# Editing a minibinder against a Microcystis DUF6883 protein

Our target is a DUF6883 domain-containing protein from Microcystis.

Target sequence: MISATQFEFPLSKANYLLNHTTKAGVGGDKRKFWREVIGFDNPEAIREAILETVSLEILQKQDTTEYGERYRAYVKIRGYSGKLHQIRTVWIILAGEDVVRFVTAVPSSFNQ

Starting binder sequence: MSASEELRRIRRKLGQFILLADSPQAAVDQVPELKAEARAVLSPRTAAAVQVYIEVLEELERFAPEGGDEDAFEALKRRLIQRLERQERQLQ

Folding the sequences together gives this model.
């Protein structure tokens, strides 16, 4: 049973999705997906879209550690082309806290 | 604060840091500060635990230049968390 009372998604985490760069060929560069596939051009829009669709009811616990509990939630976000994209979001409740903290969001590569 | 309490505080901070890390490169940016914190409590009594904390952080550093997919990074985080949990049991 999830006892959290709020969600926390710092703007810096959304900025990472939209603007972080890596070396060519290394992976972890999420900009093409968020900017070109979905069509976001500012971090607050990403943050708002995710927060509008996530809820305690769709969080699925992945594991429990001494330091906190890890969750995922699949959400659907409409891109600028009108297409609905499934996104896997990752969240943490740190031990001793009642806050669901955003970690990252990745496309669902299985067309789910 | 005792050496035992300091080690526990640092281990908790490391565990929470690893859980919250969203990418290898973002995690690596914080490693120098975390190593300094661990080394600040180094003593003959704490050396074994501090070594584990440093090794965990160095695995993150080694992973970041190679990158990898999201599944590989999540697997690394899980292994590092398990290593920290084993260390806690050995100290108690």
């Amino acid at each position: 049973m999830i006892s959290a009372t709020q969600f926390e998604f710092p703007l810096s985490k959304a900025n990472y999705l939209l603007n972080h760069t890596t070396k060519a060929g290394v992976g972890g560069d999420k900009r093409k997906f968020w900017r070109e596939v979905i069509g976001f051009d500012n971090p607050e829009a990403i943050r708002e879209a995710i927060l509008e669709t996530v809820s305690l009811e769709i969080l699925q616990k992945q594991d429990t550690t001494e330091y906190g509990e890890r969750y995922r939630a699949y959400v659907k976000i409409r891109g600028y082309s009108g297409k609905l994209h499934q996104i896997r979001t990752v969240w943490i409740i740190l031990a001793g806290e009642d806050v669901v903290r955003f970690v990252t969001a990745v496309p669902s590569s299985f067309n789910q | 604060m005792s050496a035992s309490e300091e080690l526990r505080r640092i281990r908790r901070k490391l565990g929470q840091f690893i859980l919250l890390a969203d990418s290898p490169q973002a995690a690596v940016d914080q490693v120098p500060e975390l190593k300094a914190e661990a080394r600040a409590v180094l003593s003959p009594r704490t050396a074994a635990a501090v070594q584990v904390y440093i090794e965990v952080l160095e695995e993150l550093e080694r992973f970041a230049p190679e990158g990898g997919d999201e599944d590989a990074f999540e697997a690394l985080k899980r292994r590092l968390i398990q290593r920290l949990e084993r260390q806690e049991r050995q100290l108690q």

Every structure and binding outcome we discuss is a computer prediction, with no laboratory measurement behind it.

## Round 1

We begin with three binder edits: arginine 11 to asparagine, valine 56 to alanine and glutamate 70 to aspartate. The result is a better predicted binder and becomes our baseline.

On helix 1, Arg11 only grazes the target's Tyr67, whereas the shorter Asn11 hydrogen-bonds to it. The binder's Leu84 gains a backbone hydrogen bond to that tyrosine too. On helix 4, Asp70 loosens its contact with target Val106, while position 56, on helix 3, stays off the interface. A firmer hold on the tyrosine plausibly explains the gain, though no edit is isolated.

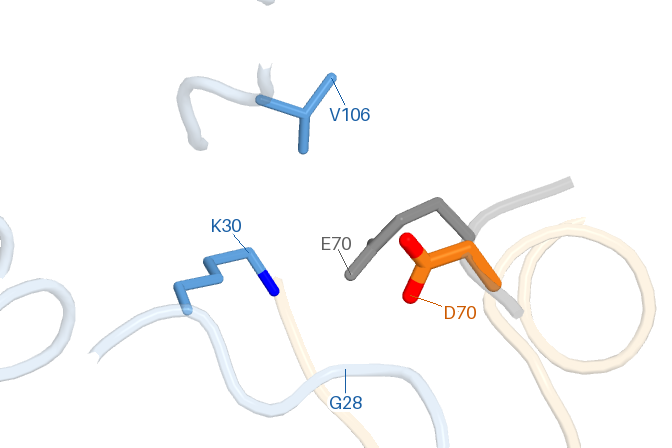
Glutamate 70 to aspartate near target Lys30 and Val106, with the old side chain gray, the new one orange and target residues blue. Here and below, any dashes link polar atoms that lie close in one sampled model; the description keeps to bonds found in a majority of the models.

## Round 2

Next come arginine 12 to glutamate and glutamate 85 to glutamine. The pair is predicted to be deleterious, so the baseline stands.

The binder's Arg12 hydrogen-bonds to the backbone of target Ala95; Glu12 loses that bond and merely brushes target Tyr67. On helix 4, Gln85 preserves the glutamate's contacts with target Glu66 and Tyr67. Both edits alter charge, and either could be responsible.

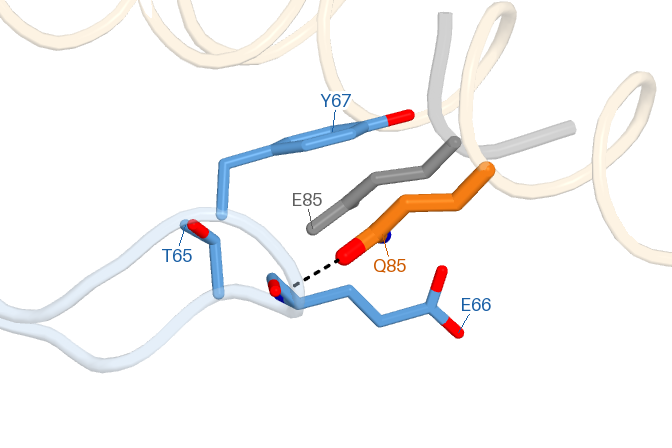
Glutamate 85 to glutamine, beside target Thr65, Glu66 and Tyr67.

## Round 3

Now we have aspartate 22 to glutamate, alanine 26 to glycine and glutamate 85 to histidine. By the model, this design is less likely to bind, and it is dropped.

In the binder's first loop, Glu22 keeps the salt bridge to target Lys13. On helix 2, however, Gly26 lacks the methyl group that rests against target Tyr16. The binder's His85 hydrogen-bonds to target Glu66 but gives up the glutamate's backbone bonds and packing at target Glu66 and Tyr67. Either loss could matter.

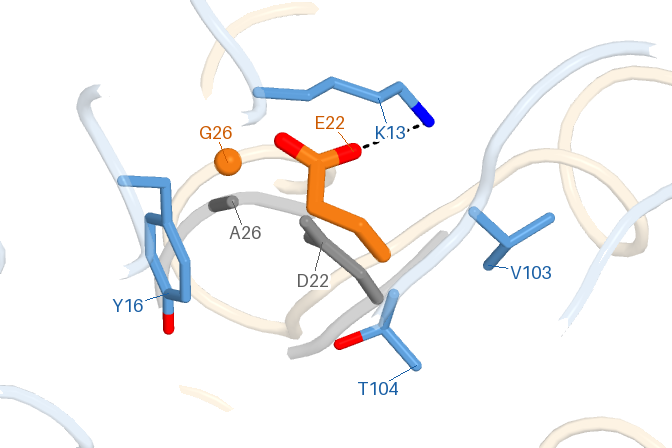
Aspartate 22 to glutamate and alanine 26 to glycine, with target Lys13, Tyr16 and Val103.

## Round 4

Take serine 4 to valine and glutamate 88 to leucine. Together they are predicted to be beneficial, and both enter the baseline.

Binder position 4 makes no lasting contact either way. Near the end of helix 4, Glu88 hardly reaches target Glu66, while Leu88 settles against it. Replacing a negative charge near another with a nonpolar surface probably helps. The binder's Glu85 also picks up target Thr65, and the gain comes despite binder Arg12 losing its bond to target Ala95.

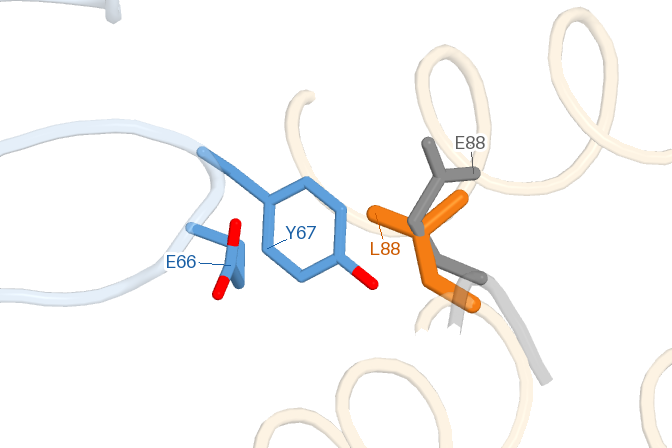
Glutamate 88 to leucine, next to target Glu66 and Tyr67.

## Round 5

What about glutamate 85 to valine with leucine 88 to lysine? This is a far poorer predicted binder, and we keep the baseline.

The binder's Lys88 turns the leucine's packing on target Glu66 into a salt bridge, which sounds attractive. But Val85, though still against target Glu66 and Tyr67, loses the backbone hydrogen bonds there. Valine is also a weak helix former. The new charge pair apparently cannot compensate.

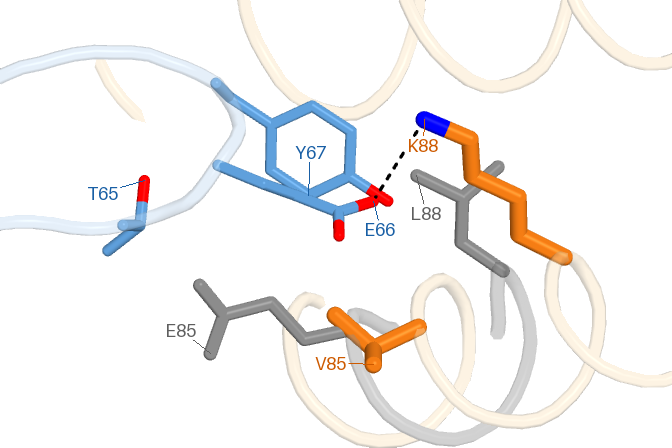
Glutamate 85 to valine and leucine 88 to lysine, facing target Thr65, Glu66 and Tyr67.

## Round 6

Here the edits are aspartate 22 to serine and valine 28 to alanine. The model finds this design more likely to bind, making it the new baseline.

In the binder's loop, Ser22 trades the salt bridge with target Lys13 for a hydrogen bond. It stays against target Val103 and now bonds to that residue's backbone as well. A small hydroxyl seems to fit here better than a carboxylate. Binder position 28, on helix 2, remains off the interface, although it could contribute indirectly.

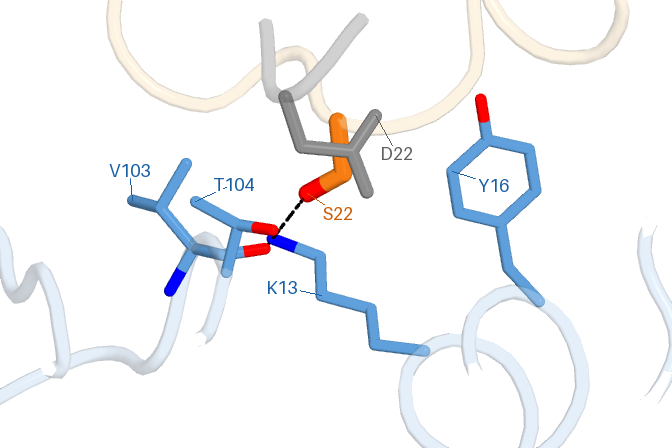
Aspartate 22 to serine, among target Lys13, Tyr16 and Val103.

## Round 7

We turn to serine 22 to aspartate and aspartate 70 to glutamate. They give a poorer predicted binder, and neither is kept.

The binder's Asp22 recovers its salt bridge to target Lys13 but forfeits the bond to the backbone of target Val103. Binder Asp70 by now forms a salt bridge with target Lys30, and Glu70 does the same. That points toward the serine as the residue that matters.

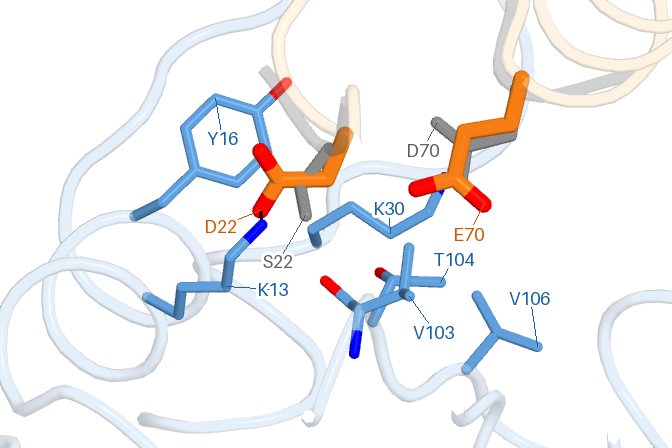
Serine 22 to aspartate and aspartate 70 to glutamate, with target Lys13, Lys30 and Val103.

## Round 8

Consider asparagine 11 to isoleucine and leucine 88 to tyrosine. The combination is predicted to be deleterious, leaving the baseline unchanged.

The binder's Ile11 has no polar side-chain group to bond with target Tyr67 and scarcely meets it. The bulkier Tyr88 only skims target Glu66, where leucine sits closely. Binder Glu85 also loses its backbone bond to target Tyr67. A new salt bridge from binder Arg78 to target Asp63 seems insufficient to offset this loosening.

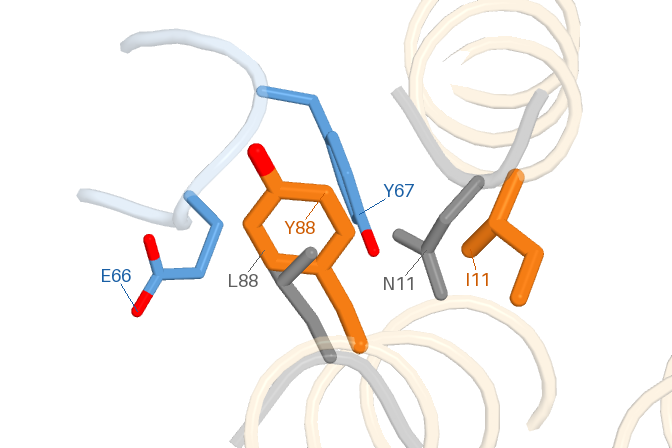
Leucine 88 to tyrosine and asparagine 11 to isoleucine, around target Glu66 and Tyr67.

## Round 9

This round brings leucine 20 to tyrosine, aspartate 70 to glutamate and leucine 84 to phenylalanine. The predicted effect is neutral, so the baseline stays.

At the end of helix 1, Tyr20 keeps the backbone bond to target Lys13 and the contacts with target Ile92 and Arg101, but leans on the lysine instead of target Leu94. The binder's Phe84 holds target Tyr67 as leucine does, and Glu70 adds contacts with target Thr104 and Val106. Notice that added contact need not improve the prediction.

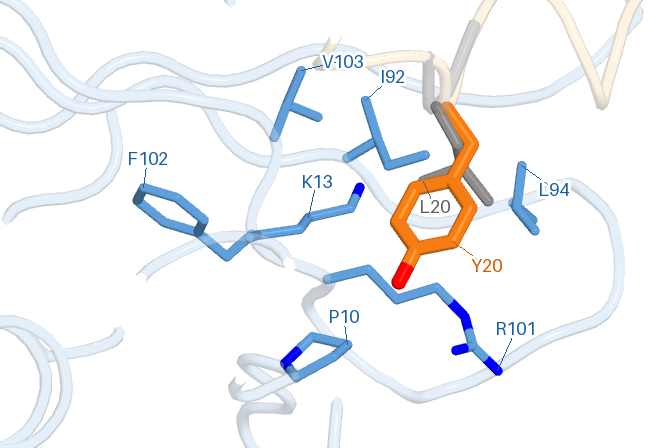
Leucine 20 to tyrosine, amid target Lys13, Ile92, Leu94 and Arg101.

## Round 10

Now try asparagine 11 to histidine, isoleucine 81 to glutamate and glutamate 85 to leucine. By the model, the variant is much less likely to bind, and it is discarded.

The binder's His11 retains the hydrogen bond to target Tyr67. On helix 4, Glu81 swaps packing against target Thr65 for a hydrogen bond and adds a salt bridge to target Arg70. Yet Leu85 loses the backbone bonds at target Glu66 and Tyr67, and binder Leu84 lets go of that tyrosine. The seating of this helix may matter more than the new polar contacts.

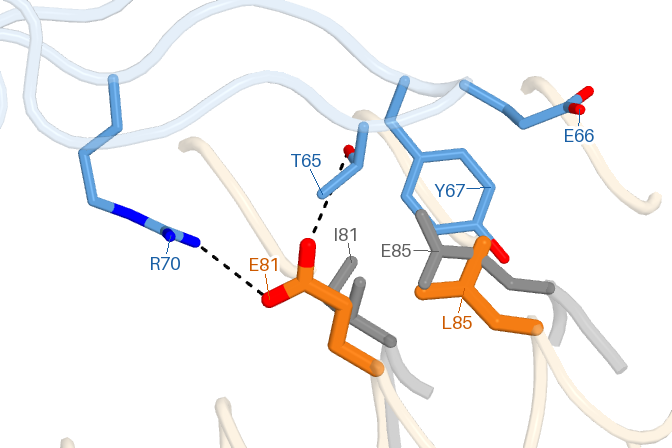
Glutamate 85 to leucine and isoleucine 81 to glutamate, along target Thr65, Glu66, Tyr67 and Arg70.

## Round 11

Our next edits are serine 23 to aspartate and aspartate 70 to glutamate. They are predicted to be neutral and are not carried forward.

In the binder's loop, Asp23 lies against target Tyr16 just as serine does. This time Glu70 misses the salt bridge to target Lys30 and only brushes target Thr104 and Val106, which suggests that the bridge is dispensable.

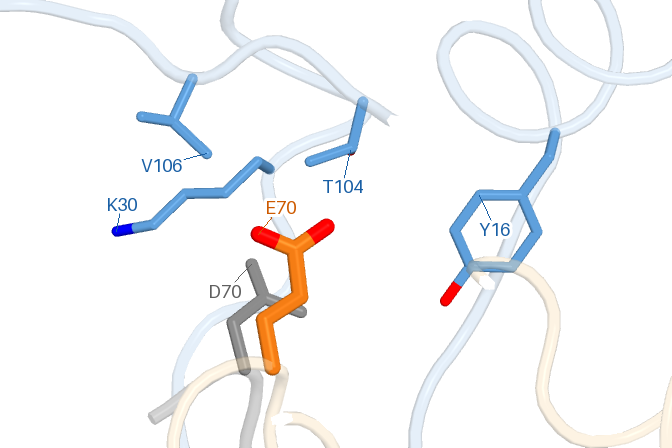
Aspartate 70 to glutamate, near target Lys30, Thr104 and Val106.

## Round 12

Then come glycine 15 to proline and arginine 78 to alanine. We get a much poorer predicted binder and stay with the baseline.

The binder's Ala78 removes a positive charge near target Arg70, which now pairs with binder Glu74. Pro15 presses more closely on target Tyr67 than glycine does, but proline disrupts helices. Distortion of helix 1 could explain why binder Asn11, Leu19 and Ser22 lose interactions with target Tyr67, Gly68 and Lys13, respectively.

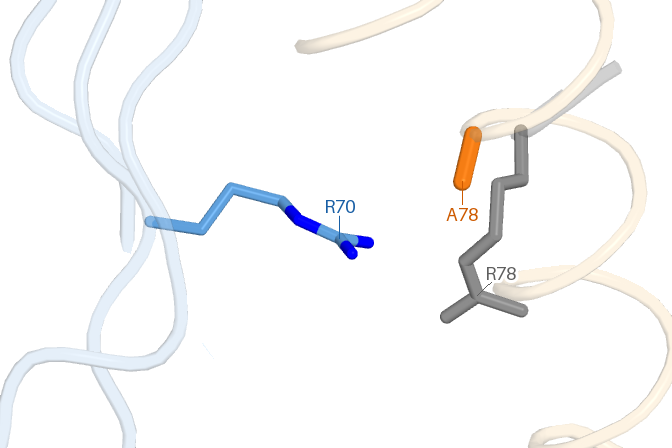
Arginine 78 to alanine, opposite target Arg70.

## Round 13

How about leucine 20 to methionine and lysine 35 to isoleucine? The design is about as likely to bind, by the model, and the baseline holds.

The binder's Met20 keeps the backbone bond to target Lys13 and still covers target Ile92 and Leu94, while losing target Arg101. Another sizeable hydrophobic side chain seems to serve equally well. Position 35, on helix 2, has no stable contact before or after.

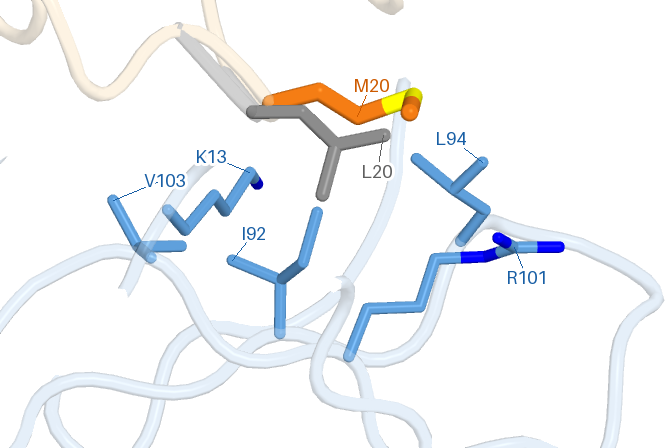
Leucine 20 to methionine, with target Lys13, Ile92, Leu94 and Arg101.

## Round 14

Here we see arginine 12 to tyrosine and serine 23 to isoleucine. This pair is predicted to be neutral, and neither edit is retained.

The binder's Tyr12 rests on target Tyr67, which arginine only grazes. Its Ile23 stays on target Tyr16 and also reaches target Lys13, but binder Ser22 loses its hydrogen bond to that lysine. Gains and losses may simply cancel.

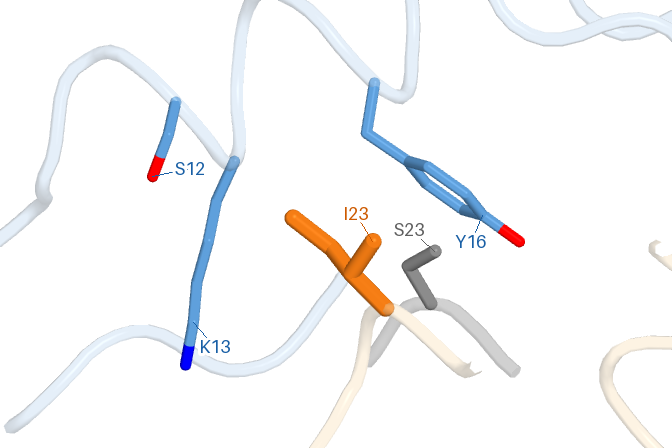
Serine 23 to isoleucine, beside target Ser12, Lys13 and Tyr16.

## Round 15

We move to leucine 19 to arginine and leucine 20 to glycine. These edits are predicted to be strongly deleterious and are set aside.

In the baseline, the two leucines cover target Tyr67, Gly68, Ile92, Leu94 and Arg101. The model cannot place the variant reliably, so we have no new contacts to read. Presumably, adding a charge and deleting a side chain spoils the fit to this largely nonpolar patch.

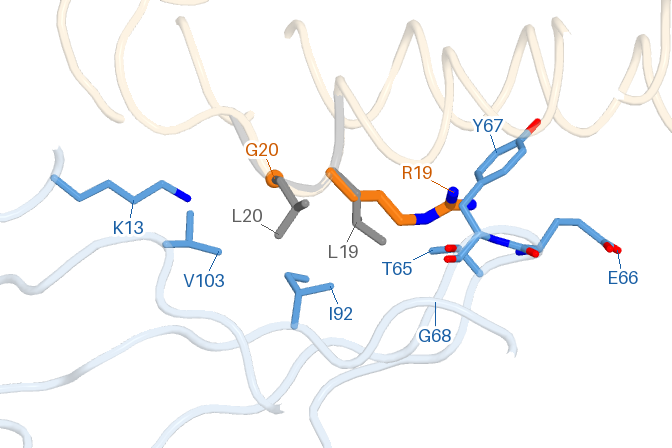
Leucine 19 to arginine and leucine 20 to glycine, overlaid on the baseline's pose near target Lys13, Tyr67 and Ile92.

## Round 16

Next are asparagine 11 to valine, glycine 67 to phenylalanine and lysine 77 to valine, all in the binder. The model makes this variant far less likely to bind, so the baseline remains.

No trustworthy arrangement of the complex emerges, so contacts cannot settle the cause. Val11 cannot reproduce asparagine's hydrogen bond to target Tyr67. The binder's Gly67, in a loop, and Lys77, on helix 4, only skim target Val26 and Val103 in the baseline, so replacing them might instead disturb the binder's own shape.

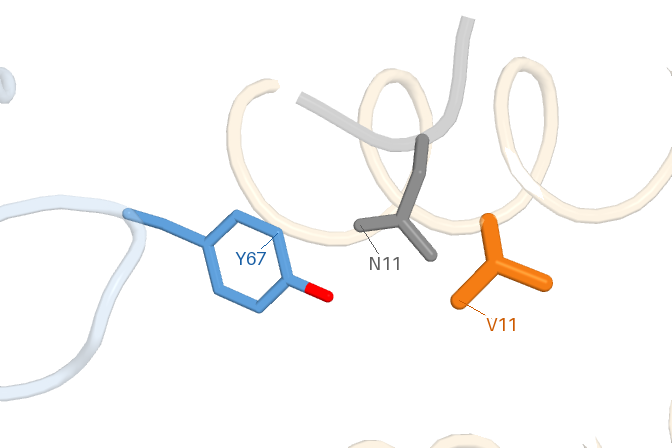
Asparagine 11 to valine, shown with target Tyr67.

## Round 17

Now consider asparagine 11 to tryptophan and proline 24 to leucine. The outcome is a far poorer predicted binder, and the baseline is kept.

The binder's Trp11 still hydrogen-bonds to target Tyr67, but binder Leu84 loses hold of that tyrosine and Glu85 loses its backbone bond to it. The large ring may crowd helix 4 away. At the start of helix 2, Leu24 loses proline's faint contact with target Tyr16, along with its rigidity, which could also count.

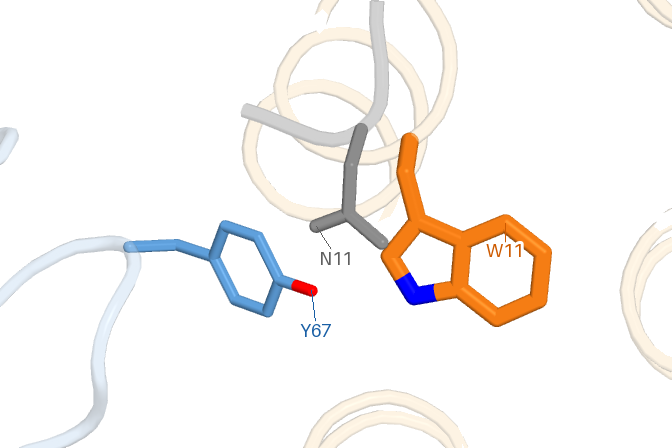
Asparagine 11 to tryptophan, beside target Tyr67.

## The final design and its lessons

The overall best is the baseline from round 6, a far better predicted binder than the start. It carries serine 4 to valine, arginine 11 to asparagine, aspartate 22 to serine, valine 28 to alanine, valine 56 to alanine, glutamate 70 to aspartate and glutamate 88 to leucine.

Final binder sequence: MSAVEELRRINRKLGQFILLASSPQAAADQVPELKAEARAVLSPRTAAAVQVYIEALEELERFAPEGGDDDAFEALKRRLIQRLERQLRQLQ

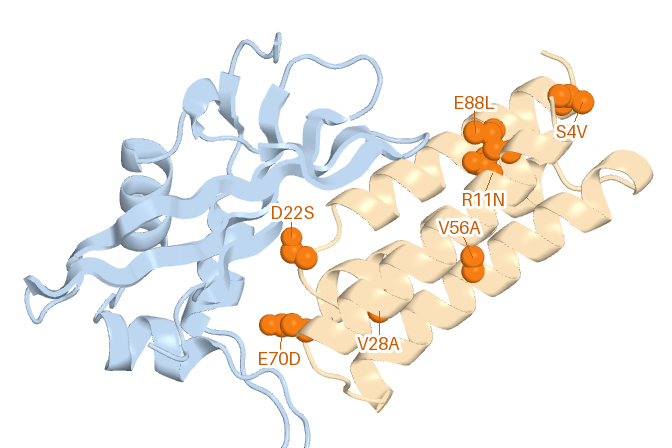
The whole final complex, with the target pale blue, the binder pale orange and side chains that differ from the start as orange spheres.

So what does this target want? Because edits always arrive together, our reading of each position is an inference. The predictions favor a binder that surrounds target Tyr67, with a compact hydrogen-bonding residue at 11, hydrophobic side chains at 19, 81 and 84, and glutamate at 85 bonding to the neighbouring target backbone. At binder position 88, they favor leucine against target Glu66.

They also favor a sizeable, mostly nonpolar residue at binder position 20, over target Ile92, and a small hydroxyl at 22, between target Lys13 and Val103. Binder position 23 looks permissive, and either acidic residue seems acceptable at 70.

Finally, the predictions argue against proline within helix 1, against stripping that helix of its hydrophobic pair, and against nonpolar or bulky residues at binder position 11. Every design that replaces the binder's Glu85 is a poorer predicted binder. Above all, they disfavor gaining a salt bridge at the expense of the hydrogen bonds and packing around target Tyr67.